Interviewer: How does a binder grip a mostly helical surface where a tryptophan and a histidine lie among glutamates, so that rings need covering while nearby charges need water or polar partners? That is the problem on this SAM-dependent methyltransferase from Pseudonocardiaceae.

The target sequence is: MSDLPETIPAADRRLARRFTDDLLDGCRVLATDYGYRPLQFERMVREHGGVEAARRLLRGAGTAGGFALLWEKNQLARSSEATMLRPEYEALFTADERLLARRRLEEHGFDVDAHLVQVTAEPV

The starting nanobody is: QVQLVESGGGVVQPGRSLRLSCAASGFTVSSYVMGWYRQAPGKQRELVAYITRYTGTTRYADSVKGRFTISRDNSKNTMYLQMNSLKPEDTAVYYCARSGGGGNGFAYWGQGTQVTVSS

In silico complex, binder last:
Amino acid sequence: MSDLPETIPAADRRLARRFTDDLLDGCRVLATDYGYRPLQFERMVREHGGVEAARRLLRGAGTAGGFALLWEKNQLARSSEATMLRPEYEALFTADERLLARRRLEEHGFDVDAHLVQVTAEPV
Amino acid sequence: QVQLVESGGGVVQPGRSLRLSCAASGFTVSSYVMGWYRQAPGKQRELVAYITRYTGTTRYADSVKGRFTISRDNSKNTMYLQMNSLKPEDTAVYYCARSGGGGNGFAYWGQGTQVTVSS
């Protein structure tokens, strides 16, 4: 699904699509493996694209339920906050947005730096 | 040894208030995510509120937002839940909880304190 304006460079549109796909894949895994289907978040991603959905969550939309459930299930690595901090997605978000995501994760005890080392070292 | 001891539960009429306390020992309350859960008979345990480590950001379930307030007093190593405008649907055993050391949800639980709201 392409939900970015055509005035955005083609490389950024492809990156945004990849980010959206990562988020939707995370939703699928949560539903199949952890018994949690984040219907409101899924709809937001499909309606507005992953980048806008992540921004809305940073500004408070949906923070009361969805983030808390991910934290309870030890799945914050699949949050939009953790995903947007991956180095490959840096161009999609402002420094302020990335700082907010980091602070939210860290106040919940999530070790952002350790996570980023693991994801950039590539899985087997 | 981590200990969490709830107190302040009781039987009250609808519309009244209660304050629950969770006295903690073996750790510093501000260093962990602390929270309150409740479980009504025949229902699954549900998150009521939590307060984040260090920053103290608070979050609430929609059913209690505006009526309940979570707080902590670091000098007494104690977390509180102020419950105002109580309703019969708030009847439950209330548990305080502390996160694990790695941001992996709640790992330690108190024994619970009964709150009953009835006319």

Designer: All structures and outcomes here are computed, with nothing measured. Numbering is sequential along each chain, without an antibody scheme. We compare each variant with the current lead, initially this starting design.

Interviewer: What is the predicted effect of p.Thr57Ser + p.Gly105Leu on binding?

Designer: Negative. In the lead, Thr57 of the CDR2 loop hydrogen-bonds to target Glu107, and Gly105 of CDR3 bonds backbone to backbone with target Trp71. The variant cannot be placed reliably. Leucine may restrict a backbone shape that glycine allows, but either change could be responsible.

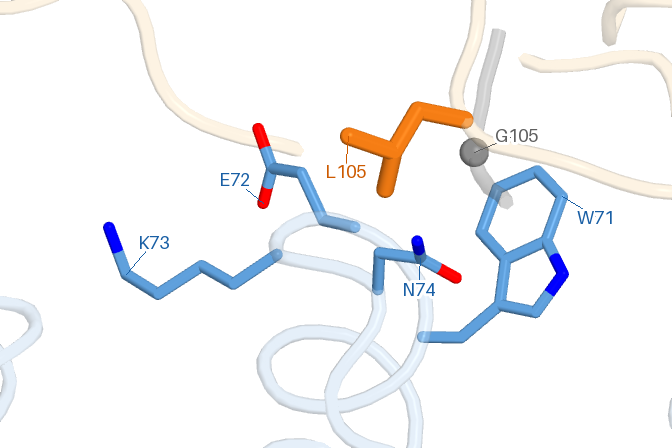
The p.Gly105Leu site, with the old residue gray, the new orange, and target Trp71 through Asn74 blue. Dashes in these pictures mark polar contacts in a single prediction; the discussion ignores those that don't recur across predictions.

Interviewer: Does p.Arg53Ser + p.Thr57His leave predicted binding better or worse?

Designer: Worse. Arg53 in CDR2 bonds to the backbones of target Glu106 and Glu107 and rests against Glu107 and Gly109. Serine has less reach, and histidine is bulkier than Thr57, though their new contacts are uncertain.

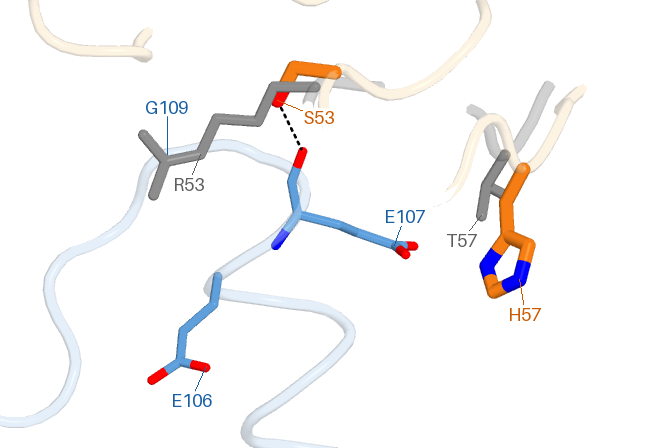
Changes p.Arg53Ser + p.Thr57His beside target Glu106, Glu107 and Gly109.

Interviewer: Would p.Val33Trp + p.Asn104Gln bind better or worse than the lead?

Designer: Worse, by prediction, with no dependable arrangement. Val33 in CDR1 nestles against target Trp71 and His108, where tryptophan may be too large. Glutamine also lengthens Asn104, the CDR3 amide that bonds to target Asn74.

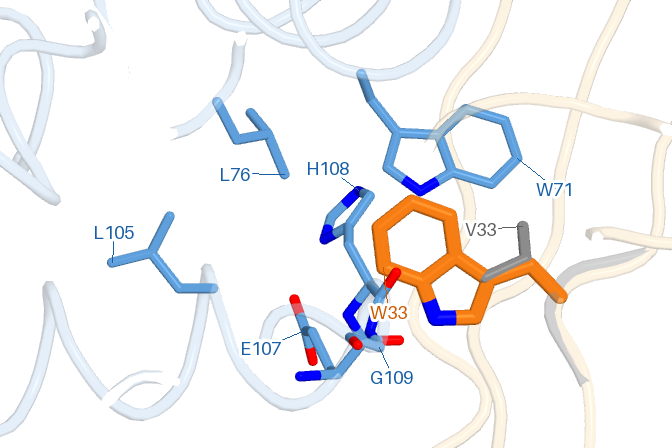
Change p.Val33Trp overlaid on the earlier pose, near target Trp71 and His108.

Interviewer: Is binding preserved with p.Thr57Lys + p.Asn104Gln?

Designer: No, predicted binding is reduced. Lysine could in principle pair with target Glu107, and glutamine with target Asn74, but no convincing complex emerges. Longer side chains may fit these sites poorly despite suitable chemistry.

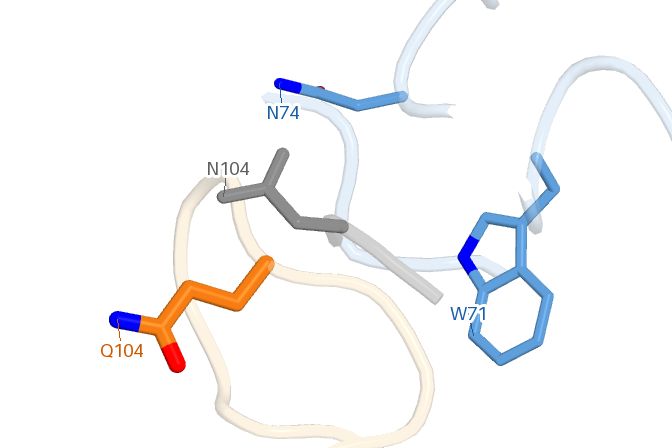
Change p.Asn104Gln overlaid on the earlier pose, with target Trp71 and Asn74.

Interviewer: Should we expect improvement from p.Arg53Asn + p.Gly105Phe?

Designer: No, expect a decline. Asparagine shortens the side chain beside target Glu107, while phenylalanine adds a ring where the binder's backbone meets target Trp71. Crowding is plausible, but the variant's placement is unresolved.

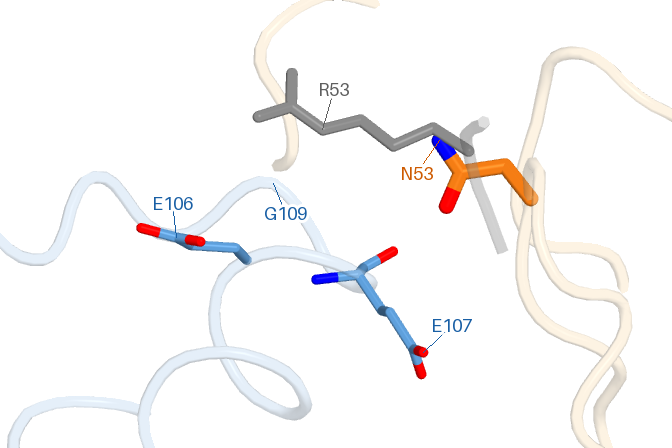
Change p.Arg53Asn beside target Glu106, Glu107 and Gly109.

Interviewer: Is p.Thr52Asp + p.Thr57Lys predicted to bind more strongly?

Designer: No, it is predicted to bind more weakly, with no settled orientation. Thr52 in CDR2 lies against target Glu107 and His108, so aspartate there may repel the glutamate. Lysine also replaces one of that glutamate's hydroxyl partners.

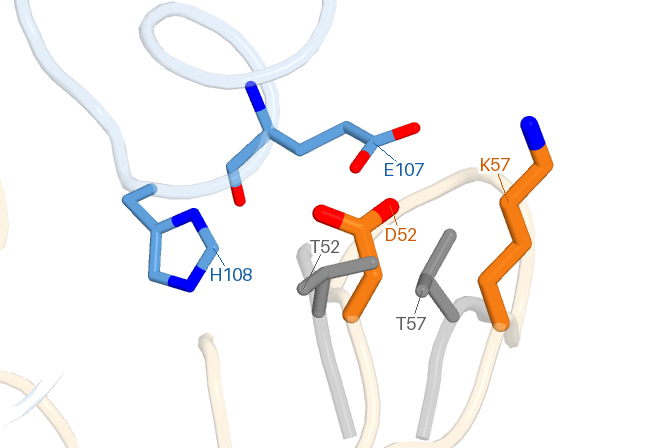
Changes p.Thr52Asp + p.Thr57Lys with target Glu107 and His108.

Interviewer: What is the computed effect of p.Arg53Lys + p.Asn104Ser?

Designer: Negative. Lysine retains the charge near target Glu106 but has different hydrogen-bonding geometry, and serine may fall short of target Asn74. Without a trustworthy structure, both explanations are tentative.

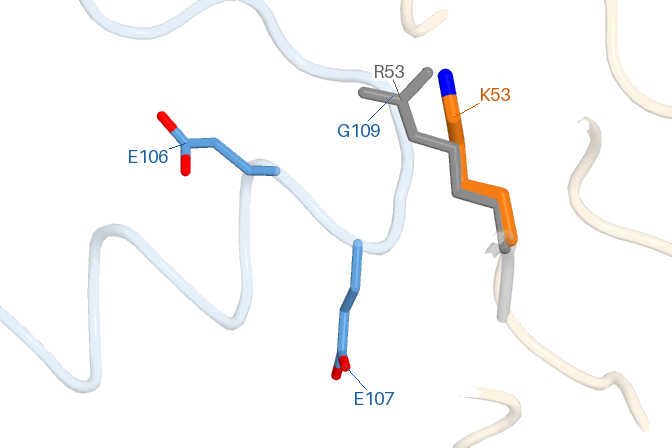
Change p.Arg53Lys near target Glu106, Glu107 and Gly109.

Interviewer: Does p.Arg53Gln + p.Thr57Ile leave binding better or worse?

Designer: Neither; predicted binding is about equal, so the lead stays. Gln53 keeps the bonds to the backbones of target Glu106 and Glu107. Ile57 only grazes Glu107, losing threonine's hydrogen bond, and binder Gly103 switches its backbone bond from target Trp71 to Gly109. In this pairing, neither arginine's charge nor threonine's hydroxyl seems essential.

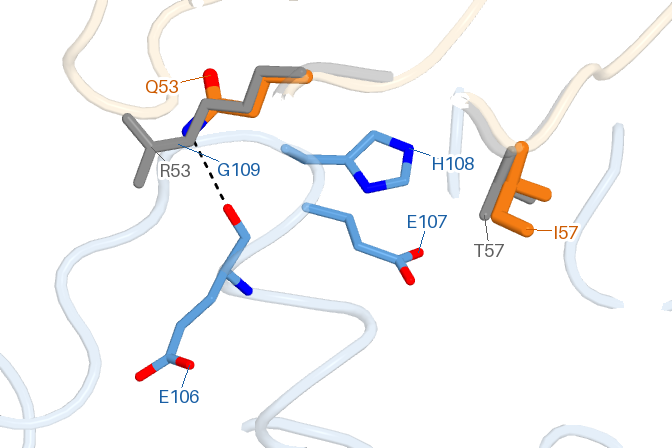
Changes p.Arg53Gln + p.Thr57Ile beside target Glu106 through Gly109.

Interviewer: Would p.Val33Lys + p.Arg59Leu bind better or worse?

Designer: Worse than the lead, as modelled, with no reliable fit. Leucine removes a CDR2 positive charge close to target Arg104, which looks helpful. However, lysine puts charge where valine meets the rings of target Trp71 and His108, and burying it may cost more.

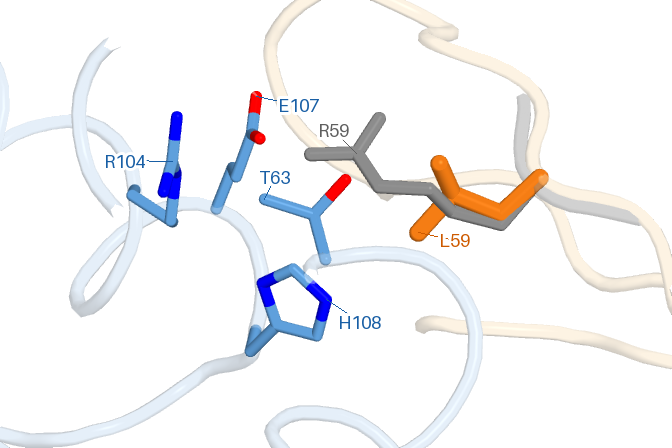
Change p.Arg59Leu overlaid on the earlier pose, near target Thr63 and Arg104.

Interviewer: Does p.Arg53Tyr + p.Thr55His preserve binding?

Designer: No, it is predicted to fall. Thr55 in CDR2 hydrogen-bonds to target Glu107, which Arg53 also touches. Two rings may be hard to accommodate around one glutamate, though their positions remain unclear.

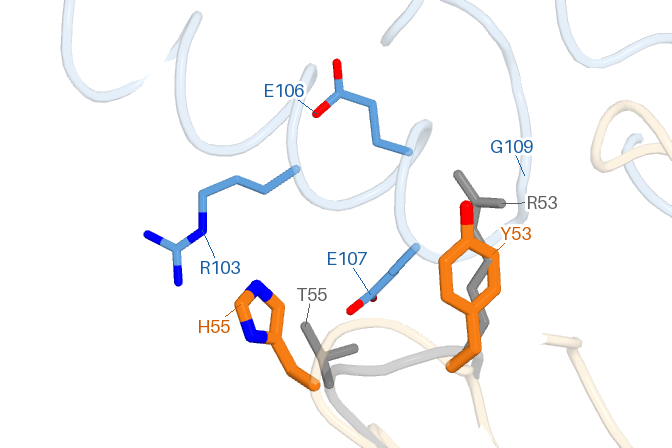
Changes p.Arg53Tyr + p.Thr55His overlaid on the earlier pose, near target Glu106 and Glu107.

Interviewer: If we introduce p.Arg53Gln + p.Gly101Asn, should the binder improve?

Designer: Yes, a large improvement is expected, and this becomes the current lead. Gln53 keeps the backbone bond and packing with target Glu107 but loses arginine's contacts with Glu106 and Gly109. Position 101 in CDR3 has no steady target contact before or after, so the contacts don't explain the gain. Replacing a glycine might steady the loop.

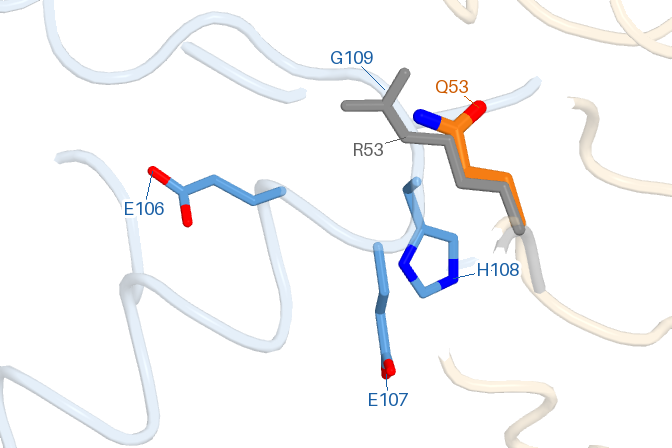
Change p.Arg53Gln with target Glu106 through Gly109.

Interviewer: Is p.Thr58Val + p.Gly103Tyr predicted to bind more strongly?

Designer: No, predicted binding is far weaker, without a credible complex. Thr58 in CDR2 only brushes target Gly62, while Gly103 in CDR3 bonds through its backbone to target Trp71. Tyrosine may obstruct that close approach.

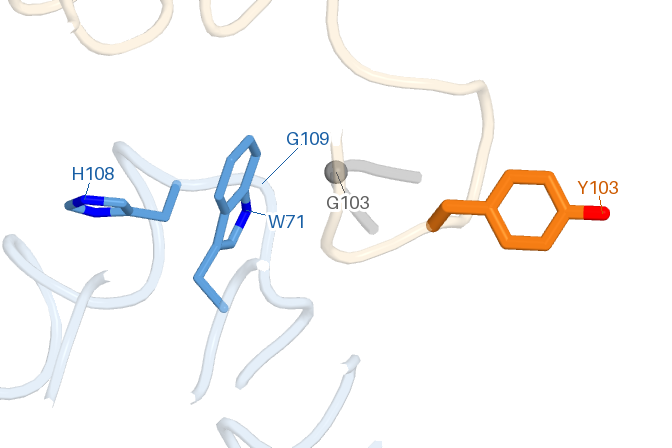
Change p.Gly103Tyr overlaid on the earlier pose, with target Trp71, His108 and Gly109.

Interviewer: What is the predicted effect of p.Tyr50Val + p.Gly103Tyr?

Designer: Strongly negative, and the geometry is uncertain. Tyr50 in CDR2 lies against target Ala68 and His108 and hydrogen-bonds to the histidine. Valine has neither its reach nor its hydroxyl. With Tyr103 present again, though, valine's share cannot be separated.

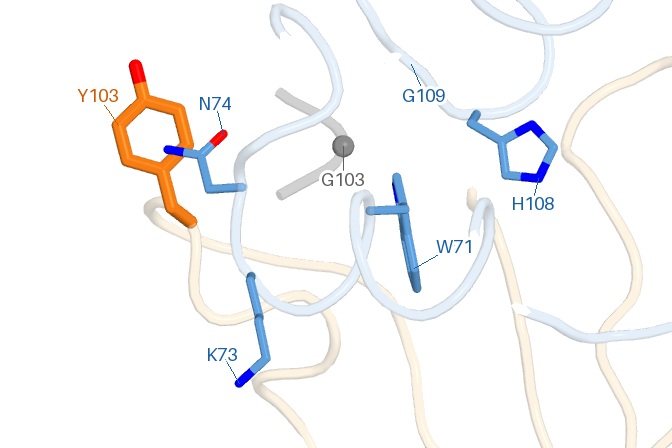
Change p.Gly103Tyr overlaid on the earlier pose, near target Trp71, Asn74 and Gly109.

Interviewer: Does p.Gln53Tyr + p.Thr55Tyr leave predicted binding better or worse?

Designer: Far worse. In the lead, Gln53 and Thr55 both touch and hydrogen-bond to target Glu107. Paired rings may again crowd it, although the variant has no reliable placement.

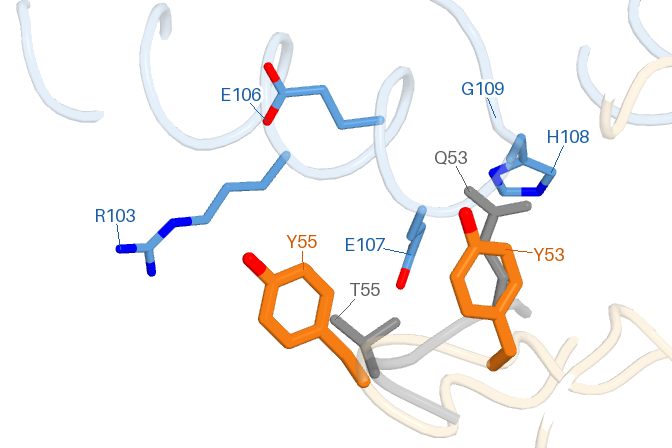
Changes p.Gln53Tyr + p.Thr55Tyr near target Glu106 and Glu107.

Interviewer: Would p.Gly102Pro + p.Phe106Pro bind better or worse than the current lead?

Designer: Better, by prediction, and both CDR3 changes join the lead. Pro102 skims target Gly109 as glycine does, and Pro106 takes over phenylalanine's packing against target Trp71. Framework Tyr37 and Leu47 gain packing against target Glu72, as does binder Tyr50 against Trp71. Binder Ser99 loses its packing on that tryptophan, and Gly103 its bond to it. Proline restricts the backbone, so it may help preshape the loop.

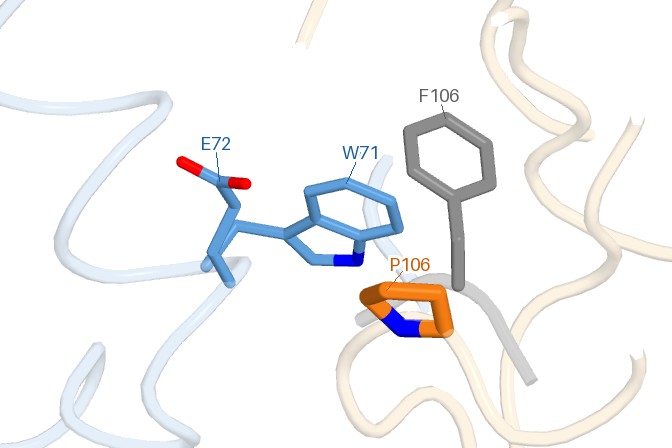
Change p.Phe106Pro beside target Trp71 and Glu72.

Interviewer: Is binding preserved with p.Tyr50Thr + p.Asn104Leu?

Designer: No, predicted binding is greatly reduced, with no clear arrangement on the target. Binder Tyr50 now touches target Ala68, Trp71 and His108, a span threonine probably cannot cover despite its hydroxyl. Leucine also puts a nonpolar group where Asn104 meets target Asn74.

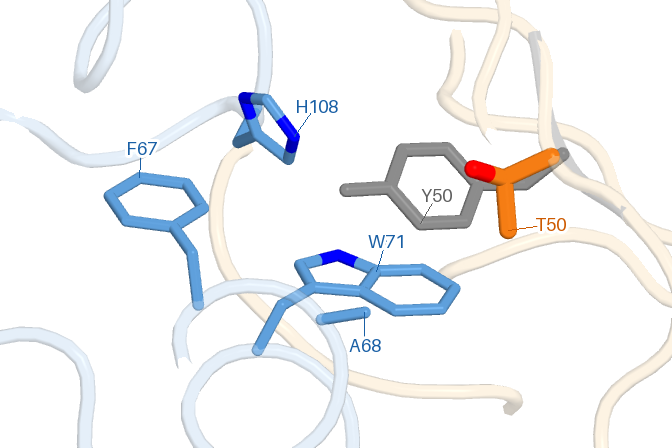
Change p.Tyr50Thr overlaid on the earlier pose, with target Ala68, Trp71 and His108.

Interviewer: Should we expect improvement from p.Val29Ile + p.Ser30Ile?

Designer: Yes, improvement is expected, and both are carried forward. Neither CDR1 position touches the target steadily before or after, so the contacts offer no explanation.

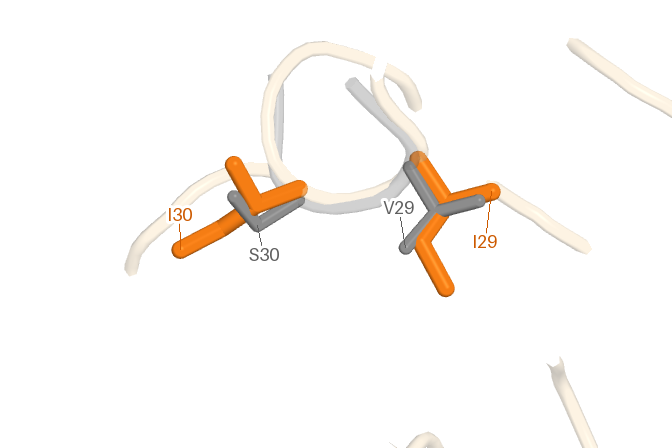
Changes p.Val29Ile + p.Ser30Ile, with no target residue near enough to draw.

Interviewer: Is p.Ile30Ser + p.Thr52Val predicted to bind more strongly?

Designer: No, predicted binding is weaker. Position 30 still lacks steady contact. Val52 keeps packing against target Glu107 and adds His108, but binder Tyr50 loses target Trp71, and Thr57 loses its bond to target Glu107. Thr52's hydroxyl may help organize CDR2, though the reversion could also matter.

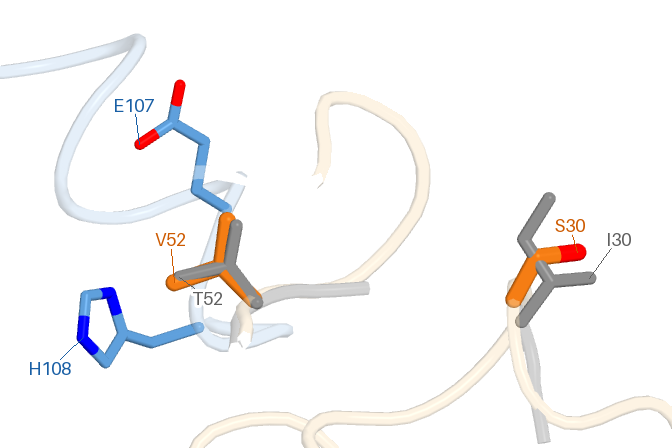
Changes p.Ile30Ser + p.Thr52Val with target Glu107 and His108.

Interviewer: Which design is best overall?

Designer: It carries p.Val29Ile + p.Ser30Ile + p.Arg53Gln + p.Gly101Asn + p.Gly102Pro + p.Phe106Pro, is predicted to be far better than the start, and has a confidently modelled interface.

Its sequence is: QVQLVESGGGVVQPGRSLRLSCAASGFTIISYVMGWYRQAPGKQRELVAYITQYTGTTRYADSVKGRFTISRDNSKNTMYLQMNSLKPEDTAVYYCARSGNPGNGPAYWGQGTQVTVSS

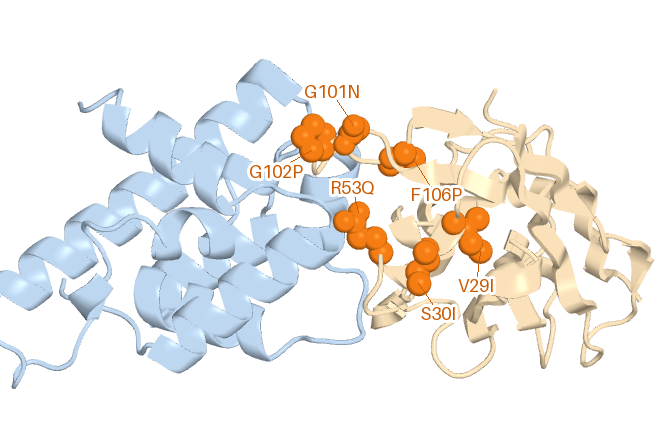
The final complex, with the target pale blue, the binder pale orange and changed side chains as orange spheres.

Interviewer: What does this target want from a binder?

Designer: The predictions favor compact Val33 and aromatic Tyr50 against target Trp71 and His108, with framework Tyr37 bonding to target Glu72. Around target Glu107, they favor neutral polar residues: Thr52, Gln53, Thr55 and Thr57. In CDR3, they favor prolines at 102 and 106, Asn104 against target Asn74, and glycines at 103 and 105 for backbone bonds to target Gly109 and Trp71. They argue against bulk at those glycines, bulk or charge at binder position 33, shrinking Tyr50, and an acid or paired rings beside target Glu107. Because every step pairs two changes, each single-position preference remains an inference.